# Designing a minibinder against mitochondrial lipoyl synthase

The target is mitochondrial lipoyl synthase, with this sequence: TIMLLGDTCTRGCRFCAVKTSNKPPPPDALEPLKTAIAIASWGVDYVVLTSVDRDDIPDGGSGHFAETVRALKELKPTILVECLTSDFRGDLEAVASLANSGLDVYAHNIETVRSMQRIVRDPRAGYDQSLGVLKQAKACKKGMVTKSSIMLGLGETDEEIKQTMADLRAIDVDILTLGQYLQV

The starting binder has this sequence: GRSIELFYPGSPRITVELSGEPREIERDIRFLETVIRILKDVLGPRSRPVRELRPLLRELRRRAQ

Predicted structure:
């Protein structure tokens, strides 16, 4: 997994260990090309790109991801690329920009059931917003693989878990990871 | 901590992540019990994921004795 857009997140999530600031350093405009060159040199057939949340950037960093994907695909057309993304503040144009970049797997974690969102996620995150970005990504490109995850053991009920699974199925999410809540 | 990931093809495809740590075995058991209970309701008690997870739960229970 390759981290883009620095090491400082604009959000404070209960279970996130990264640094938090309202004013992260500006993006490195050369990072997409440098990252693509480095990854292409590794001989791998599959790569995951991710980032911290960048609410300070107008598109949330979507263009930065998209540039990296396009550069990778130009240098190694056969590589499969997954992006594990923020919600881009629900900006569906930002989602589309990344989804249409040549990306193979669009991943975004909804993290928990509806009732536990405020306990787990920054106030700017949201259950319906996360479903919306996954739905948009699926709609942008035929064959787009969408992926999410939830953590169990927060006190949620079985019915809440089943409802979240149904909500993800309703928007054709392809892959769901079930993990354990890990208290930090 | 080393987790064992179990991939169970389906729609959606389910991945289950365990801690895999011996000292966390009781927590892994409870987690797997919840997952199996949920998947029985969602996919059916005879579904492939449920059938594949049950032996793992039995093994974890045996190791915890």
């Amino acid at each position: 997994t390759i981290m883009l857009l620095g090491d400082t997140c604009t959000r404070g999530c209960r279970f996130c260990a990264v640094k938090t600031s309202n004013k992260p350093p500006p993006p490195d405009a050369l990072e997409p090309l440098k990252t693509a060159i480095a990854i292409a040199s590794w001989g791998v057939d599959y790569v995951v790109l991710t980032s911290v949340d960048r609410d300070d950037i107008p598109d949330g960093g979507s263009g930065h991801f998209a540039e990296t994907v396009r550069a990778l695909k130009e240098l190694k057309p056969t590589i499969l690329v997954e992006c594990l993304t923020s919600d881009f503040r629900g900006d569906l144009e930002a989602v589309a920009s990344l989804a249409n970049s040549g990306l193979d797997v669009y991943a975004h974690n909804i993290e928990t059931v509806r009732s536990m969102q405020r306990i787990v996620r920054d106030p700017r995150a949201g259950y319906d917003q996360s479903l919306g970005v996954l739905k948009q990504a699926k709609a942008c490109k035929k064959g787009m693989v969408t992926k999410s995850s939830i953590m169990l053991g927060l006190g949620e009920t079985d019915e809440e878990i089943k409802q979240t699974m149904a909500d993800l199925r309703a928007i054709d999410v392809d892959i769901l990871t079930l993990g354990q809540y890990l208290q930090v | 901590g080393r987790s064992i990931e179990l991939f169970y093809p389906g729609s959606p495809r389910i991945t289950v992540e365990l801690s895999g740590e011996p000292r966390e075995i009781e927590r892994d058991i409870r987690f797997l019990e919840t997952v199996i209970r949920i998947l029985k309701d969602v996919l059916g008690p005879r579904s492939r994921p449920v059938r594949e997870l049950r032996p793992l739960l039995r093994e974890l229970r045996r190791r915890a004795q």

All structures and binding outcomes described here are computed predictions, not measurements.

1. The first mutant carries R37Q and D41E. In the binder's first helix, R37 packs against target D158 and D41 against target K162, each forming a salt bridge. After these replacements, the binder is predicted to bind far more loosely. E41 keeps its bridge, but neutral Q37 finds no lasting contact, and binder I38 loses touch with K162. The lost charge pair is a plausible cause, though either replacement may contribute. The starting design remains the current lead.

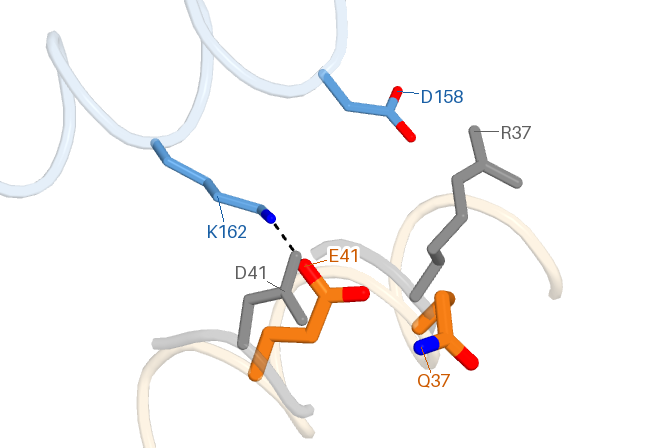
R37Q and D41E beside target D158 and K162, with old side chains in gray, new ones in orange and target residues in blue. Here and below, any dashes link polar atoms that lie close in one sampled model; some don't hold up in repeat predictions, and the text doesn't count them.

2. Next come E17V and R48E. E17, in the binder's second strand, rests on target T177 and makes a backbone hydrogen bond with target L178; R48, in the second helix, has no stable target contact. This mutant is predicted to bind more weakly than the current lead. V17 preserves the backbone bond but no longer packs on T177, perhaps because it is too short. E48 stays off the interface, although its charge reversal could also matter.

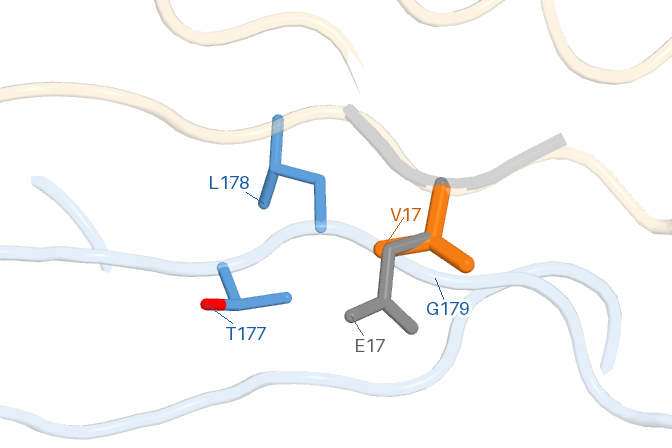
E17V with target T177, L178 and G179.

3. I14M is paired with D41E. On the binder's strand, I14 packs against target L178, while D41 in the first helix pairs with target K162. The mutant's computed affinity is lower than the current lead's. M14 packs on target L176 instead, and binder R27 gains a hydrogen bond to the backbone of target Y181. E41 retains K162 but approaches the target's acidic D158 and E159. Both repulsion and the lost L178 packing could explain the decline.

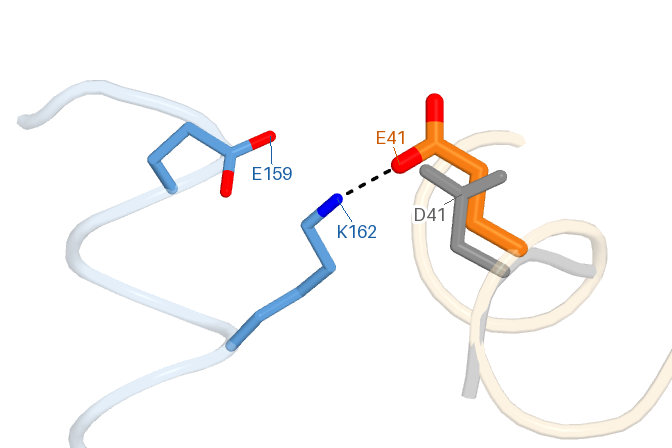
D41E with target E159 and K162.

4. E17V returns with E59F. Binder E17 touches target T177 and L178, whereas E59, in the second helix, has no persistent contact. After these replacements, the binder is expected to bind more loosely. Again V17 keeps the backbone bond and loses T177, and F59 does not engage the target. The same result with different partners points toward E17V, without isolating it.

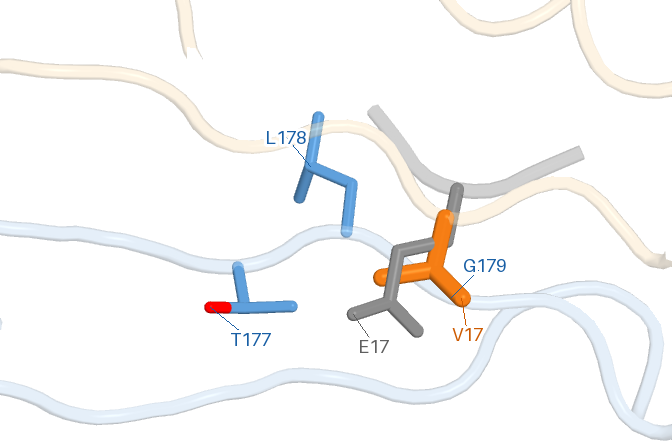
E17V beside target T177, L178 and G179.

5. This mutant combines L18F, on the strand, with L39I, in the first helix. L18 only grazes target Q180, and L39 grazes target M165. The mutant is expected to bind about as strongly as the current lead. F18 packs on Q180, which also gains hydrogen bonds with the backbone of binder E17, S19 and R27. However, I39 leaves M165 and binder V35 leaves target L178. The gains and losses may cancel, and the lead is unchanged.

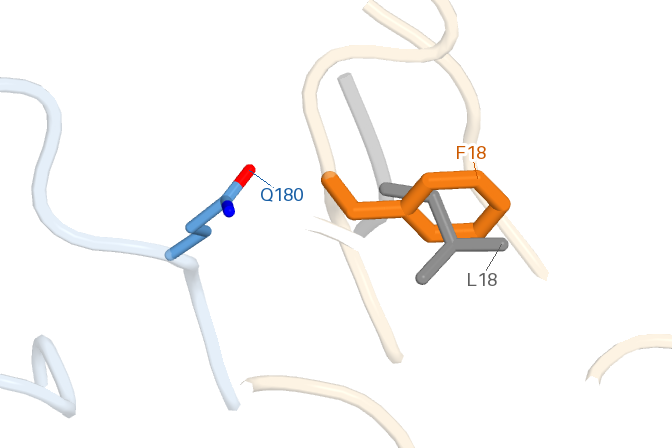
L18F with target Q180.

6. T15Y alters the middle of the binder's strand, where T15 makes backbone hydrogen bonds with target L176 and L178 and packs on target T177. Predicted affinity is about the same as the current lead's. Y15 keeps these contacts and also reaches target I175. The extra contact brings no evident benefit, so T15 stays.

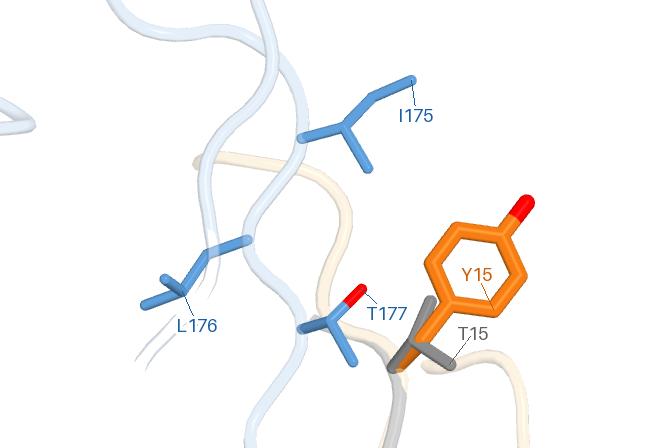
T15Y with target I175, L176 and T177.

7. F31S changes a residue in the first helix that lies against target L152, L178, G179 and Q180. After this replacement, the binder is predicted to bind much more loosely. S31 scarcely reaches L152 and Q180, and binder D28 loses its hydrogen bond to Q180. A small polar side chain presumably cannot cover the largely nonpolar patch that the ring occupies.

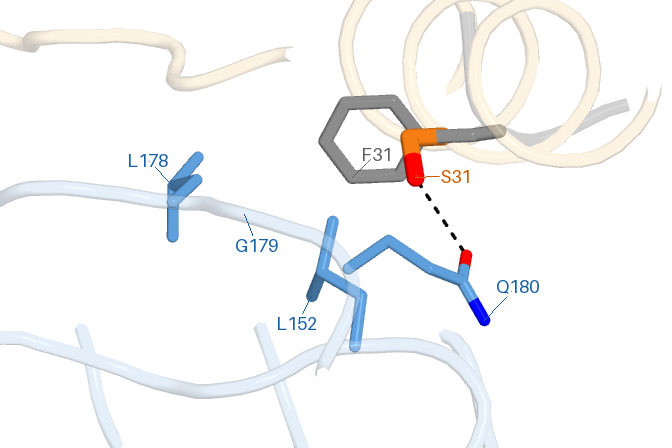
F31S with target L152, L178, G179 and Q180.

8. T15I revisits the threonine that packs on target T177 and bonds to the backbone of target L176 and L178. This mutant is predicted to bind more strongly than the current lead. I15 retains those contacts and adds packing on target I175. Like threonine, isoleucine is β-branched and suits a strand, but its side chain is wholly nonpolar. Since tyrosine also reaches I175, that combination probably matters more than reach. The T15I mutant becomes the current lead.

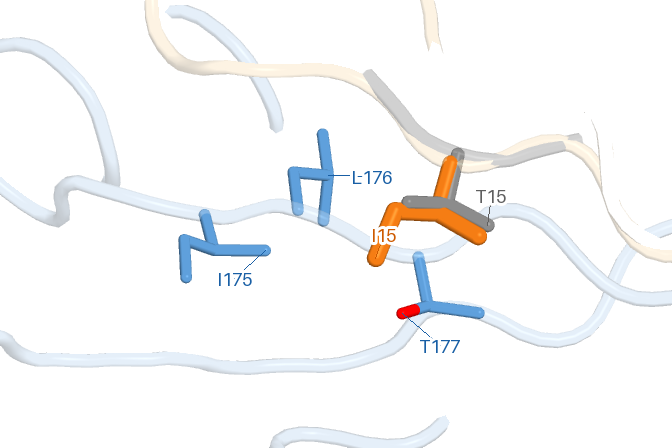
T15I with target I175, L176 and T177.

9. I15F puts a ring in place of the isoleucine lying on target I175 and T177. The modelled affinity is lower than the current lead's. F15 has the same packing partners and backbone bonds, so the contacts do not explain the difference. Together with the tyrosine result, it suggests that an aromatic ring fits here less well than isoleucine.

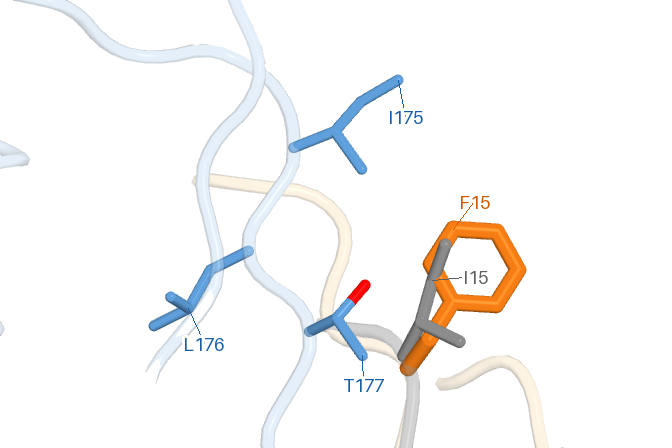
I15F with target I175, L176 and T177.

10. G10A is combined with R37K. In a binder loop, G10 hydrogen bonds through its backbone to target R169, while R37 packs and pairs with target D158. After these replacements, the binder is expected to bind far more loosely. A10 loses R169, whereas K37 keeps the salt bridge but not the packing. The loop may need a backbone shape that glycine adopts more easily, though the lysine could share responsibility.

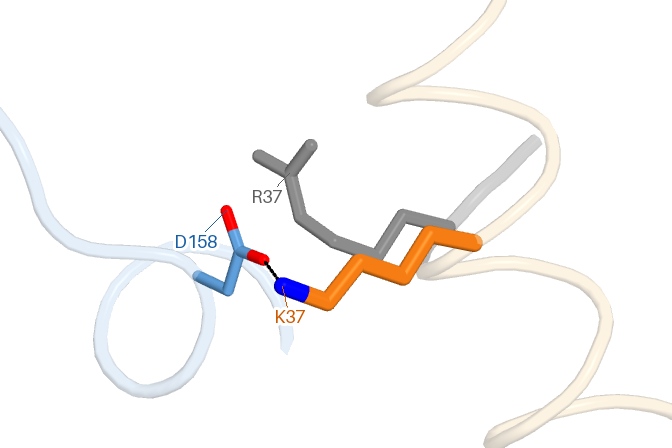
R37K with target D158.

11. Y8H and L56V change a loop and the second helix, where neither original residue has a steady target contact. This mutant is expected to bind more strongly than the current lead. H8 and V56 also stay off the interface, and binder R37 loses its packing on target D158 while keeping the salt bridge. The contacts do not account for the gain, which might arise within the binder's own fold. Both replacements join I15 in the new current lead.

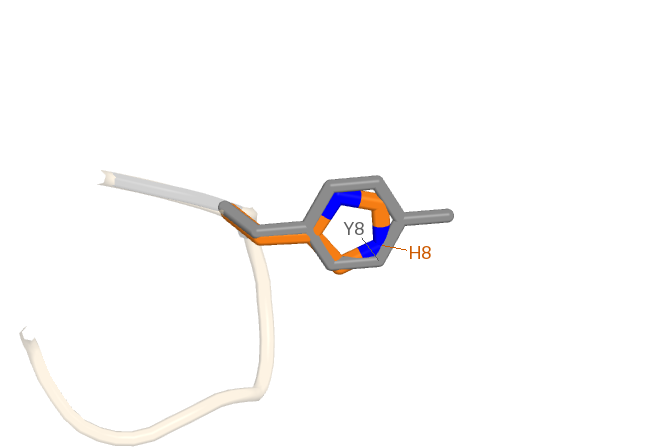
Y8H, with no target residue near enough to be drawn.

12. R13L changes a strand residue whose backbone hydrogen bonds to target D174 and L176. Computed affinity is about level with the current lead's. L13 keeps both bonds and adds packing on target I175. This position seems to contribute mainly through its backbone, and R13 is retained.

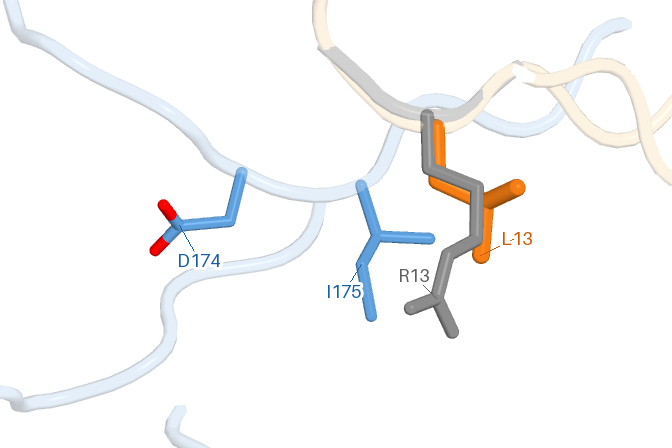
R13L with target D174 and I175.

13. I38E introduces a charge in the first helix, where I38 packs on target D158, I161 and K162. After this replacement, the binder is predicted to bind much more loosely. E38 still touches I161 but sits near the target's negatively charged E156 and D158. The bond from binder G10 to target R169 and the bridge from binder D41 to K162 both disappear. Repulsion and the loss of nonpolar packing probably unsettle the wider interface.

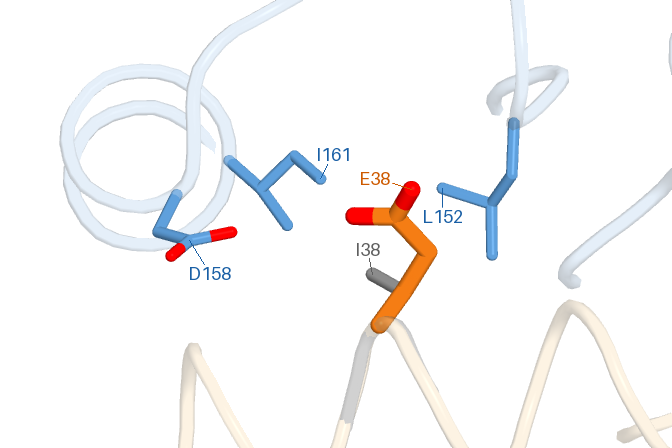
I38E with target L152, D158 and I161, the old binder superimposed on the new pose.

14. I15V shortens the binder side chain that covers target I175 and T177. This mutant is predicted to bind about as strongly as the current lead. V15 keeps T177 and the backbone bonds but loses I175. That contact therefore appears dispensable, which supports the idea that a nonpolar, β-branched residue is what counts. I15 stays.

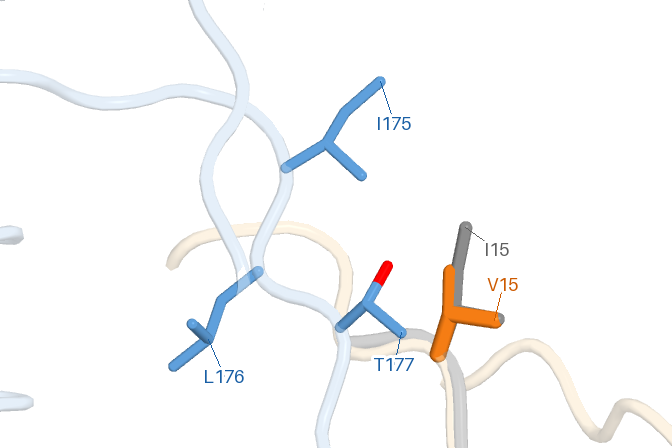
I15V with target I175, L176 and T177.

15. F31K and V35M alter successive turns of the first helix. F31 covers target L152, L178, G179 and Q180, and V35 touches L178. The mutant's predicted affinity is far below the current lead's. K31 packs only on Q180, which loses its hydrogen bond with binder D28, while M35 touches both L152 and L178. As with F31S, removing the ring is the likely cause, and the methionine apparently cannot compensate.

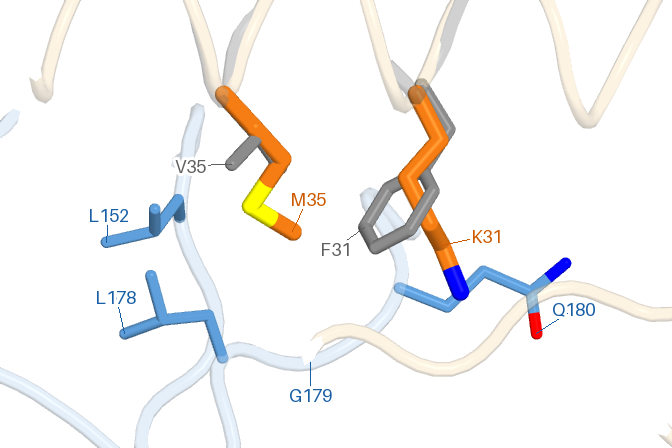
F31K and V35M with target L152, L178, G179 and Q180, the old binder superimposed on the new pose.

16. I15M is paired with L39Y. Binder I15 packs on target I175 and T177, and L39 only brushes target M165. After these replacements, the binder is predicted to bind far more loosely. M15 keeps T177 and the backbone bonds but loses I175, and Y39 packs on M165. Binder I14 gains contact with target L176, while binder D41 comes near the like charge of target D158. Valine tolerates losing I175, so likelier causes are methionine's lack of β-branching or a helix displaced by the bulky tyrosine.

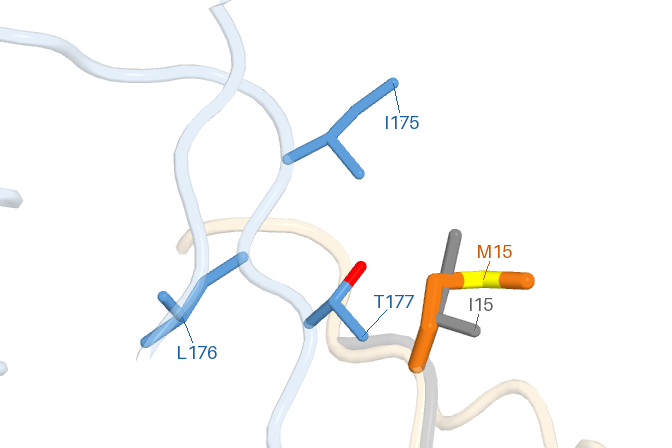
I15M with target I175, L176 and T177.

17. G10I and R13H replace binder residues that bond through their backbones, G10 to target R169 and R13 to target D174 and L176. This mutant is expected to bind much more weakly than the current lead. I10 loses R169, while H13 keeps its bonds and packs on target I175. Leucine makes the same contacts at position 13 without penalty, so suspicion falls again on replacing the glycine, although that change is never tested alone.

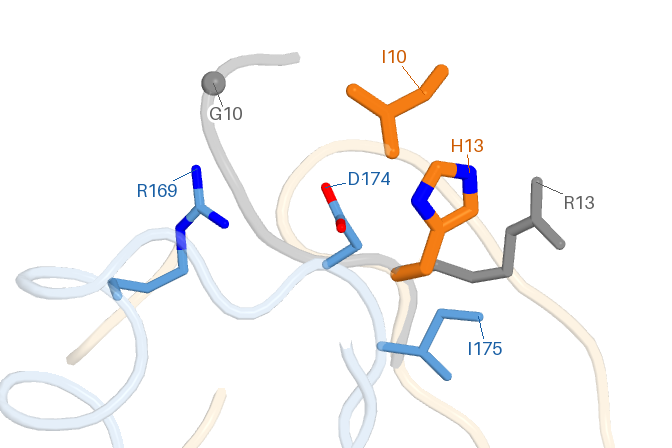
G10I and R13H with target R169, D174 and I175.

18. V42I enlarges a residue in the first helix that packs on target K162. Modelled affinity is about the same as the current lead's. I42 keeps K162 and also reaches target M165. There seems to be room for the extra methyl group but little reward for it, and V42 stays.

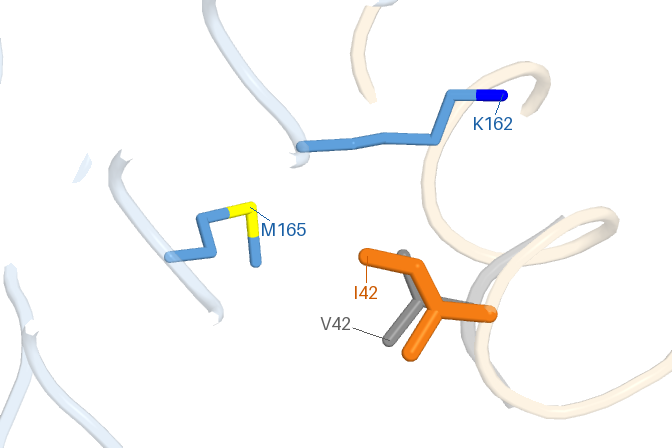
V42I with target K162 and M165.

The best design overall is the lead from mutant 11, carrying Y8H, T15I and L56V. It is predicted to bind far better than the starting design, with a confidently modelled interface. Its sequence is: GRSIELFHPGSPRIIVELSGEPREIERDIRFLETVIRILKDVLGPRSRPVRELRPVLRELRRRAQ

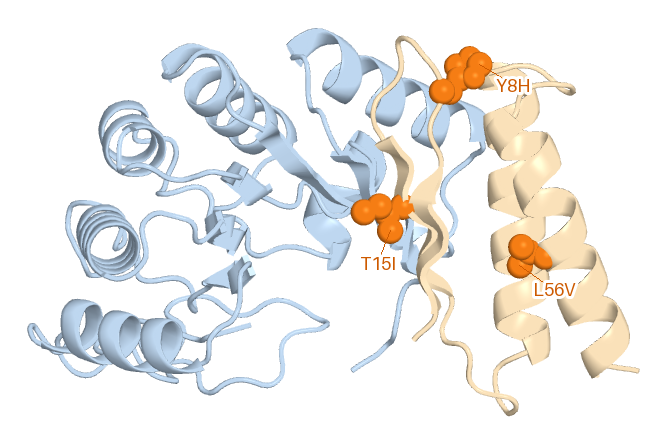
The final complex, with the target in pale blue, the binder in pale orange and side chains that differ from the start as orange spheres.

The predictions favor a binder that pairs a strand with the target's backbone at D174, L176 and L178, using binder positions 13, 15 and 17. Position 13 accepts arginine or leucine. Position 15 is predicted to do best with isoleucine or valine, ahead of threonine or an aromatic ring. Less certainly, the predictions favor keeping I14 on target L178, E17 on target T177, and a loop glycine at position 10 that bonds to target R169.

Along the binder's helix, they favor the F31 ring over the target's L152 and L178 patch, and nonpolar I38 against target I161. Position 42 takes valine or isoleucine. The charges that appear to suit the target are R37 opposite its D158 and D41 opposite its K162. The changes to avoid are a small polar or charged residue at position 31, an acid near target E156 and D158, and probably any replacement of G10. Added contacts alone do not reliably raise predicted affinity, while changes away from the interface, such as H8 and V56 together, can.